User: The target is Stress-response A/B barrel domain-containing protein, from Aspergillaceae.

Target sequence: MPVYHVVLFRLKQGVTPAQLANWTKISQAMVGQIPGLRSLKTNPPLPISVPRAKGFDMGLVAILDKKEDVAVYAAHPAHLEVHKLREELCEDTLAYDLEFEE

Starting binder: GPDDLSNAEITATLKEAKRKLPILRRAAEIVKTTPPGSPAAVAAEELAFKVMLQEGKALVLLQDNIKKMSPRRKRIFAKLRAQILAVILENLGD

Here is the predicted structure of the unmutated complex.
Amino acid sequence: MPVYHVVLFRLKQGVTPAQLANWTKISQAMVGQIPGLRSLKTNPPLPISVPRAKGFDMGLVAILDKKEDVAVYAAHPAHLEVHKLREELCEDTLAYDLEFEE
Amino acid sequence: GPDDLSNAEITATLKEAKRKLPILRRAAEIVKTTPPGSPAAVAAEELAFKVMLQEGKALVLLQDNIKKMSPRRKRIFAKLRAQILAVILENLGD
Repeated sequence: MPVYHVVLFRLKQGVTPAQLANWTKISQAMVGQIPGLRSLKTNPPLPISVPRAKGFDMGLVAILDKKEDVAVYAAHPAHLEVHKLREELCEDTLAYDLEFEE
Repeated sequence: GPDDLSNAEITATLKEAKRKLPILRRAAEIVKTTPPGSPAAVAAEELAFKVMLQEGKALVLLQDNIKKMSPRRKRIFAKLRAQILAVILENLGD
């Protein structure tokens, strides 16, 4: 049963488009490095969503093969490097893991 | 292959990962109990990240060699892996 790993981010003041592009690039590069990470997508909210976004400026959805892969993903060296950059760019996060049948 | 470990290397990797776990726990505790941004908190954050990275790399390496482990070594690894994952997940701010 796949898991959708959902994270919303509030960016720190002064984060640049170049910093976001780099963060997106290394985040997407985790696909193919981390066993069980099927896909990863990240973008700002659509303009129509912004009034209801509660100040979250970026969203991420990763698809993992199974619930046991969540911990593998989180503790993987490639993810730890991305997480360190996230702490530098983000003021706050909100995360959910949602399990689905295929 | 490049990630292939001998039995002695598996044993040494398990031993070193076990030795580092209390270091990670101590650094994580200092981060949690010290004012953010203080010199002590910054130093502890850097140590915690370094040790988390080392432990994460050790887990990947051990998992890639799990088929070579005796049943006893697999049980030791499973227990240690659960402990390391728990500390890393807690340190990532959930």

Reply: All structures and effects discussed here come from a predictive model, not from measurement, so real binding may differ.

User: What does E45K do to the binder?

Reply: E45K is expected to enhance affinity, and this candidate becomes the incumbent. The glutamate, in binder helix 2, has no stable partner, whereas lysine forms a salt bridge with target E87. Reversing the charge probably turns an unhelpful acidic neighbour into an attraction.

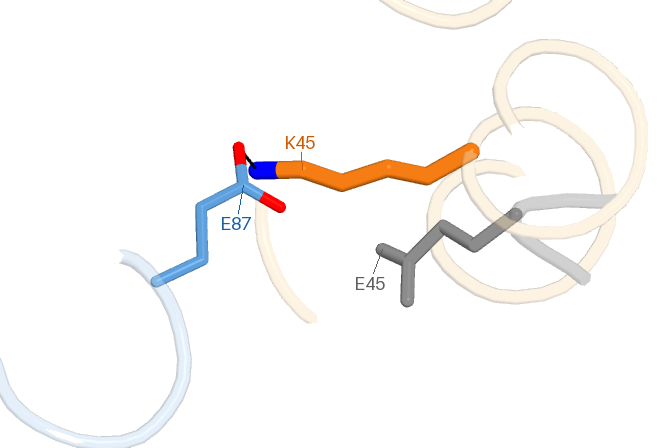
E45K beside target E87, with the old side chain gray, the new one orange and the target residue blue. Each close-up shows one of several predicted models, with close polar atoms joined by dashes; the description keeps to bonds found in a majority of the models.

User: With K45 in place, what about L92Q?

Reply: The expected effect is reduced affinity, so L92 stays. From binder helix 3, leucine rests against target A74, L80 and H83, while glutamine keeps only H83. A polar amide seems a poor match for this largely nonpolar patch.

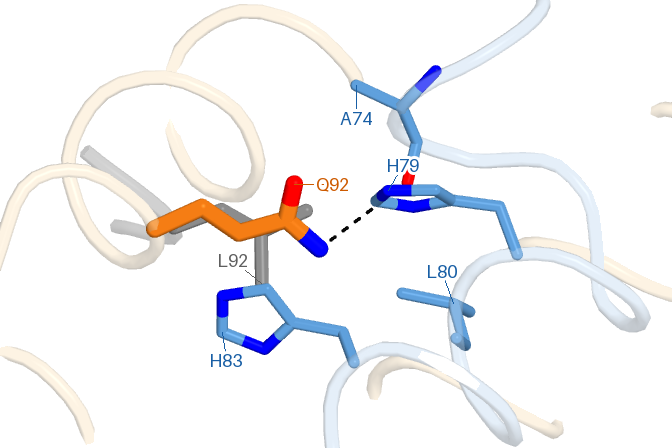
L92Q with target A74, H79, L80 and H83.

User: How does I88E fare?

Reply: It is expected to reduce affinity sharply and is dropped. Binder I88, in helix 3, lies against target A75. The candidate cannot be placed on the target with confidence, so its contacts are unknown, but burying a charge beside alanine's methyl group would plausibly be costly.

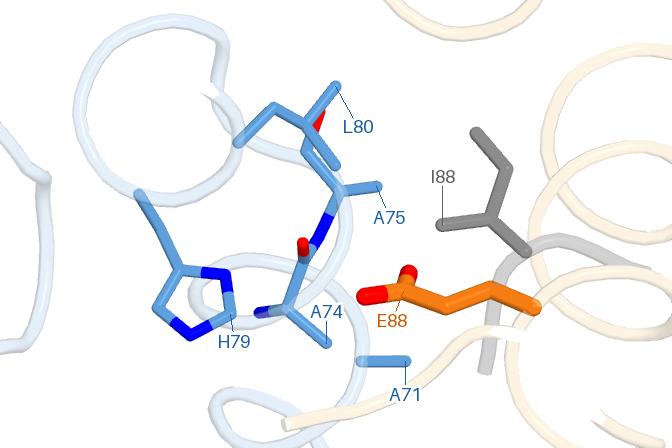
I88E laid onto the earlier design's pose, near target A71, A74, A75, H79 and L80.

User: And F49W together with L92R?

Reply: This pair is expected to reduce affinity, leaving the incumbent in place. In binder helix 2, F49 touches target L80 and K84; tryptophan keeps K84 and hydrogen-bonds to the backbone of L80. Arginine retains target A74 but trades L80 and H83 for a salt bridge with D97. Binder E46 also gains a salt bridge to target K84, and binder M52 meets target L80. The new bonds may not repay the lost packing, though neither mutation can be blamed alone.

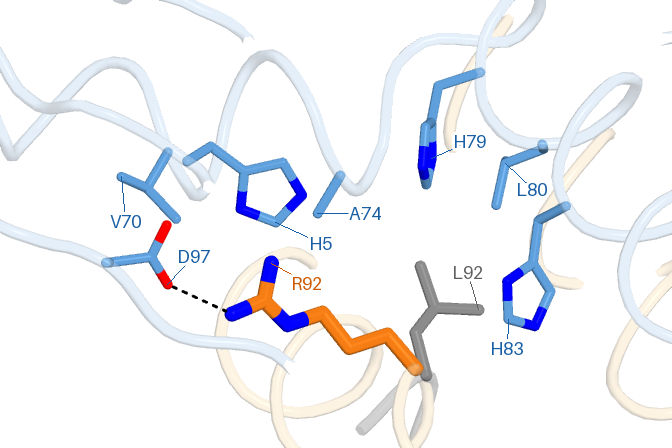
L92R among target residues including A74, L80, H83 and D97.

User: What happens with L53K?

Reply: Lysine here is expected to reduce affinity, so it is not kept. Binder L53, in helix 2, covers target P77 and L80. Lysine holds L80 but leaves P77 to lie against E81 and form a salt bridge with it. That ion pair is apparently worth less than a nonpolar side chain at this spot.

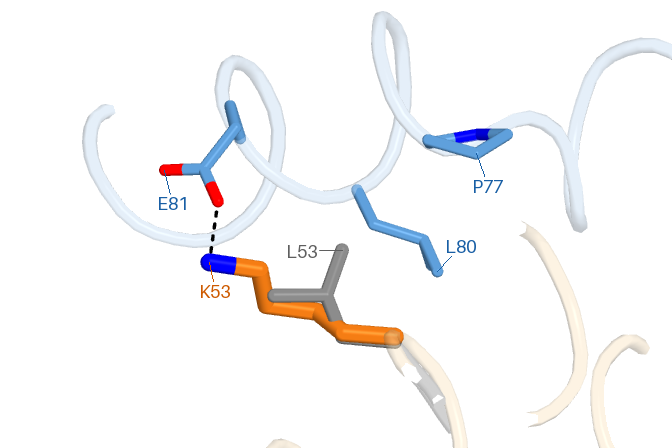
L53K with target P77, L80 and E81.

User: How does L92K compare with the incumbent?

Reply: It is expected to reduce affinity greatly and is set aside. Leucine's contacts with target A74, L80 and H83 vanish, and lysine finds no lasting partner, although binder L89 picks up target A71. The charged tip likely prefers water to this patch.

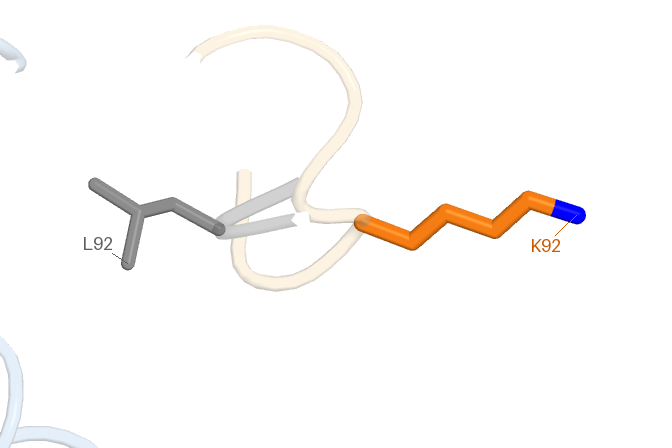
L92K, with the old binder laid onto the new pose and no target residue near enough to draw.

User: What about L53G?

Reply: A large reduction in affinity is expected, and leucine stays. Glycine loses target P77 and only grazes L80. Elsewhere, binder F49 exchanges target L80 for H83 and E87, binder L92 loses target A74, and binder D94 gains a backbone hydrogen bond to target H5. Removing the side chain probably leaves a gap, and glycine may also loosen the helix.

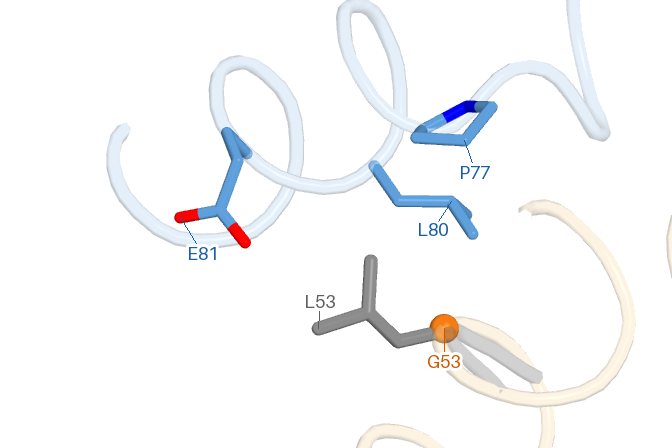
L53G with target P77, L80 and E81.

User: Suppose R81I is combined with L92I?

Reply: That candidate is expected to reduce affinity substantially, so neither mutation is kept. Binder R81, in helix 3, only brushes target V72, and isoleucine there has no consistent contact. At binder position 92, isoleucine holds target L80 and H83 but loses A74, while binder V60 gains target H76. Branching close to the backbone may fit less well than leucine's shape, but these modest contact changes do not fully explain so large a drop.

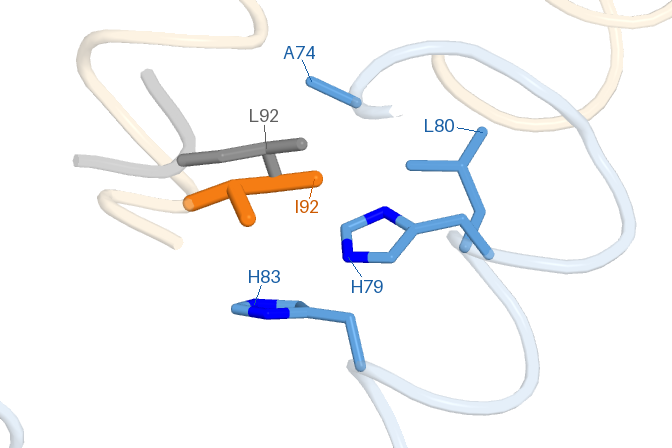
L92I with target A74, H79, L80 and H83.

User: What comes of E46W with F49V?

Reply: Expected affinity is much reduced, and the incumbent stands. Binder E46, in helix 2, has no regular partner, whereas tryptophan lies against target E87 and E88. Valine at binder position 49 keeps target K84 but no longer reaches L80, and binder L53 adds target E81. Covering two acidic residues may be poor compensation for losing phenylalanine's contact with L80, although the two mutations are not separated here.

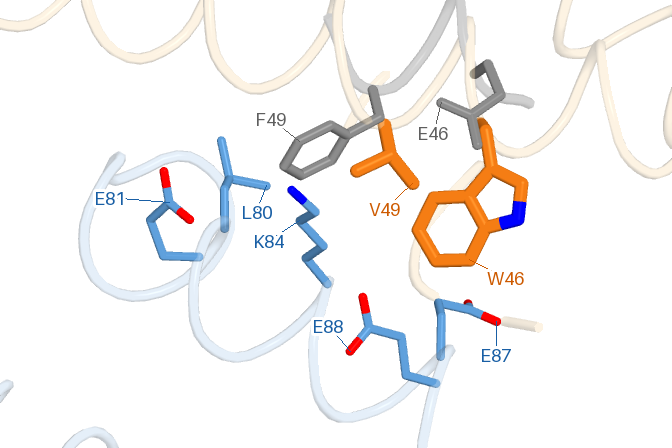
F49V and E46W with target L80, E81, K84, E87 and E88.

User: And I88A with L92Y?

Reply: Together they are expected to enhance affinity greatly, and the new incumbent carries both alongside K45. Where binder I88 touches only target A75, alanine sits against A74 and A75. Tyrosine keeps leucine's contacts with target L80 and H83 while giving up A74. Binder M52, in helix 2, now meets target A75 and L80, and binder L85, in helix 3, meets target V72. The smaller residue may let the helices settle closer while the aromatic ring covers the neighbouring patch, but the credit belongs to the pair.

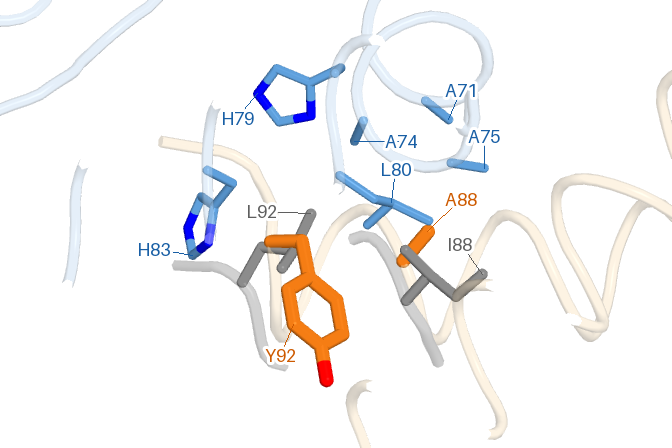
L92Y and I88A with target A71, A74, A75, H79, L80 and H83.

User: On that incumbent, what does F49M do?

Reply: It is expected to leave affinity about unchanged, so F49 remains. Methionine preserves the contacts with target L80 and K84 and adds H83, while binder L53 gains target E81. A flexible nonpolar chain that still reaches L80 seems able to stand in for the ring.

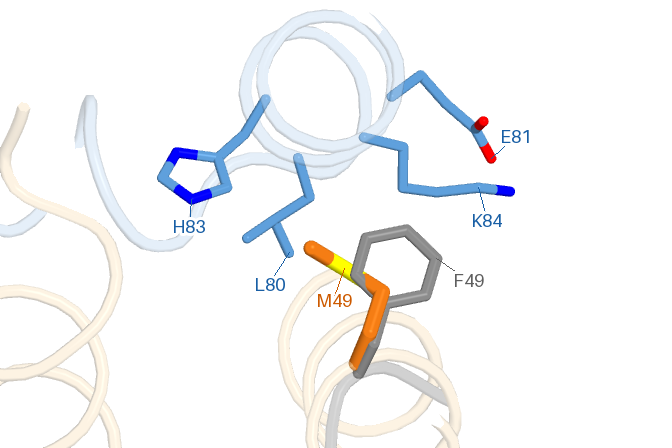
F49M with target L80, E81, H83 and K84.

User: How about N91H?

Reply: No appreciable change in affinity is expected, and N91 is retained. In binder helix 3, asparagine and histidine alike only skim target H83. The position probably lies too far toward the rim for this swap to matter.

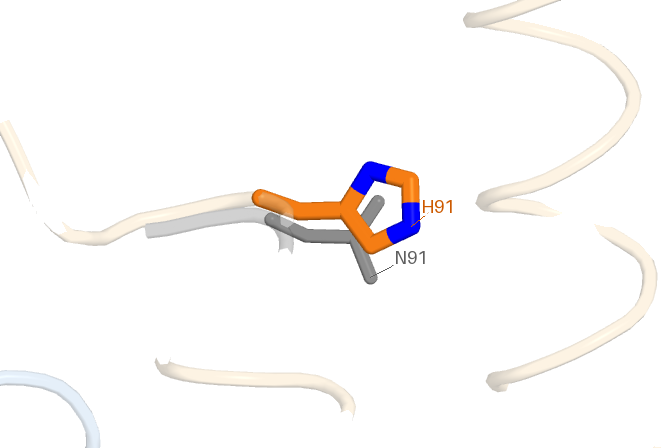
N91H, with no target residue near enough to draw.

User: What is the effect of Y92I?

Reply: This mutation is expected to reduce affinity, so tyrosine stays. Binder Y92 touches target L80 and H83, but isoleucine reaches only H83. Binder D94, in the terminal loop, also rearranges: it loses its hydrogen bond to target T93, gains backbone hydrogen bonds to H5 and Y73, and leans on H83. The shorter, branched side chain likely fills this space less well.

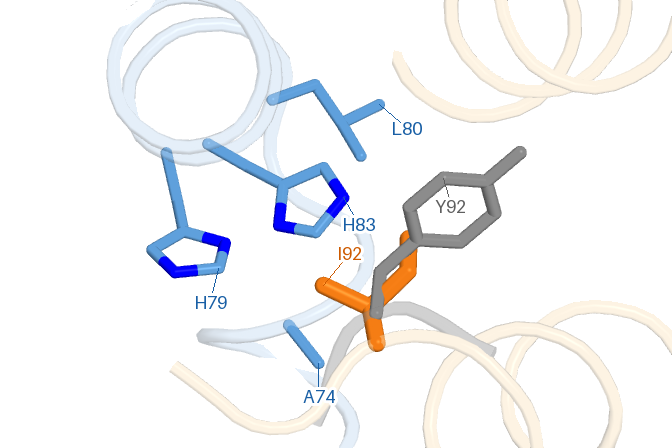
Y92I with target A74, H79, L80 and H83.

User: And L53V paired with Y92W?

Reply: Affinity is expected to hold roughly level, and the incumbent is kept. Valine maintains target L80 but loses P77, and binder V60 also lets go of that proline. Tryptophan covers target L80 and H83 just as tyrosine does. A smaller nonpolar residue and another aromatic ring appear tolerable together, though opposing effects could be cancelling.

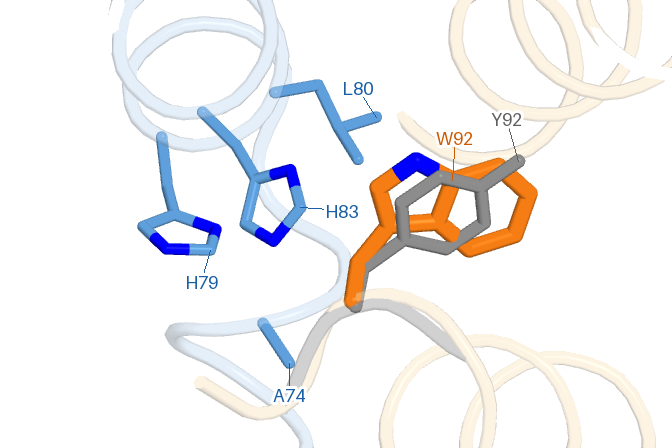
Y92W with target A74, H79, L80 and H83.

User: Where does L85I with A88Y land?

Reply: The combination is expected to reduce affinity steeply and is discarded. In the incumbent, binder L85 rests on target A71 and V72, and binder A88 on target A74 and A75. The candidate's placement is too uncertain to read new contacts from. Tyrosine may be too bulky for the space alanine occupies, although the isoleucine could contribute too.

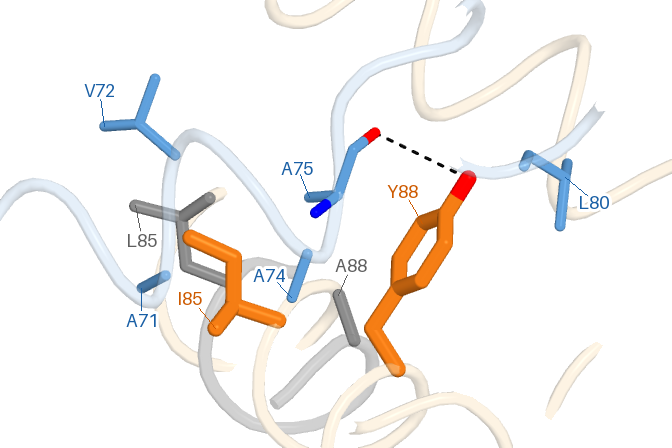
A88Y and L85I with target A71, V72, A74, A75 and L80.

User: What about R81W plus L89Y?

Reply: Reduced affinity is expected, so both are left out. Tryptophan settles against target V72, which binder R81 hardly reaches. Binder L89, in helix 3, touches target A71; tyrosine keeps that contact, adds V70 and hydrogen-bonds to D97. These added contacts do not explain the decline.

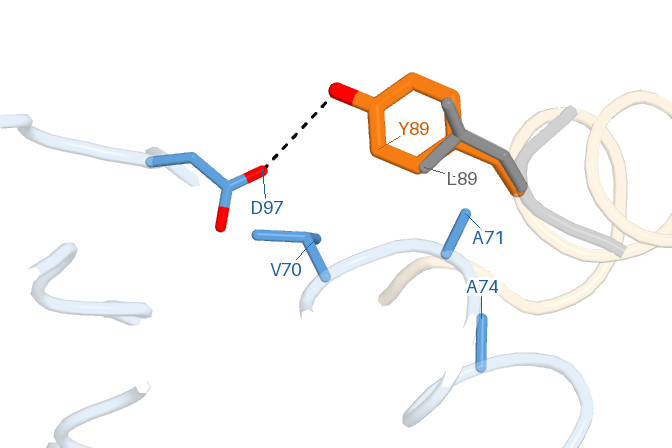
L89Y with target V70, A71, A74 and D97.

User: How does G56M with D94T turn out?

Reply: It is expected to reduce affinity severely, and the incumbent is unchanged. Binder G56, in helix 2, sits just within reach of target A75 and P77. Binder D94 hydrogen-bonds to target H83 and T93 and forms a salt bridge with R86. No reliable arrangement emerges for the candidate. Methionine might crowd the closely facing helices, and threonine lacks the charge for the salt bridge, so either or both could be responsible.

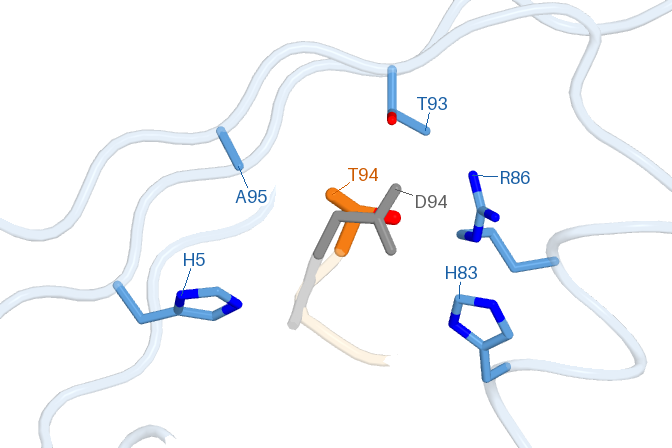
D94T with target H5, H83, R86, T93 and A95.

User: Which candidate is best overall, and what does this target want from a binder?

Reply: The best carries E45K, I88A and L92Y, which together are expected to enhance affinity greatly over the starting binder. Its interface is predicted with confidence.

Final binder: GPDDLSNAEITATLKEAKRKLPILRRAAEIVKTTPPGSPAAVAAKELAFKVMLQEGKALVLLQDNIKKMSPRRKRIFAKLRAQILAVALENYGD

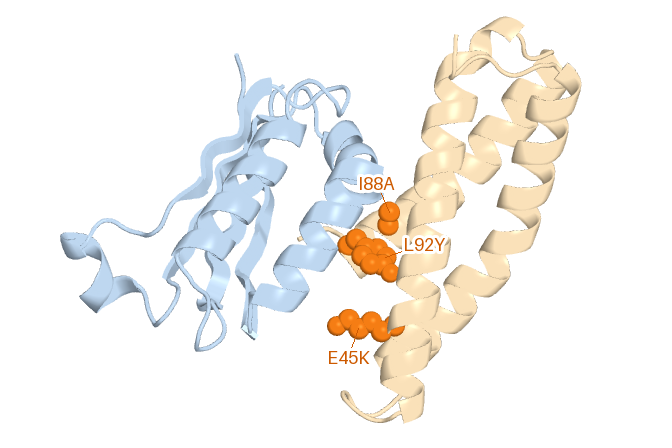
The whole final complex, with the target pale blue, the binder pale orange and the side chains from E45K, I88A and L92Y as orange spheres.

The predictions favor nonpolar cover around target L80, supplied by binder F49, M52, L53 and Y92, with binder K57 and V60 resting on target P77. Binder position 49 suits phenylalanine or methionine, and position 53 suits leucine, with valine tolerated alongside W92. At position 92 they favor tyrosine in combination with a small alanine at 88, which lies against target A74 and A75. Binder L85 and L89 extend the nonpolar surface toward target A71.

Charge is favored at the edge, where binder K45 pairs with target E87 and binder D94 with target R86. The predictions disfavor lysine or glycine at binder position 53, glutamate at 88, and glutamine, lysine or isoleucine at 92. Bulky additions at 56 and 88 also look risky, though that evidence comes only from paired mutations. Candidates that gain a salt bridge while giving up central nonpolar packing are expected to bind less well.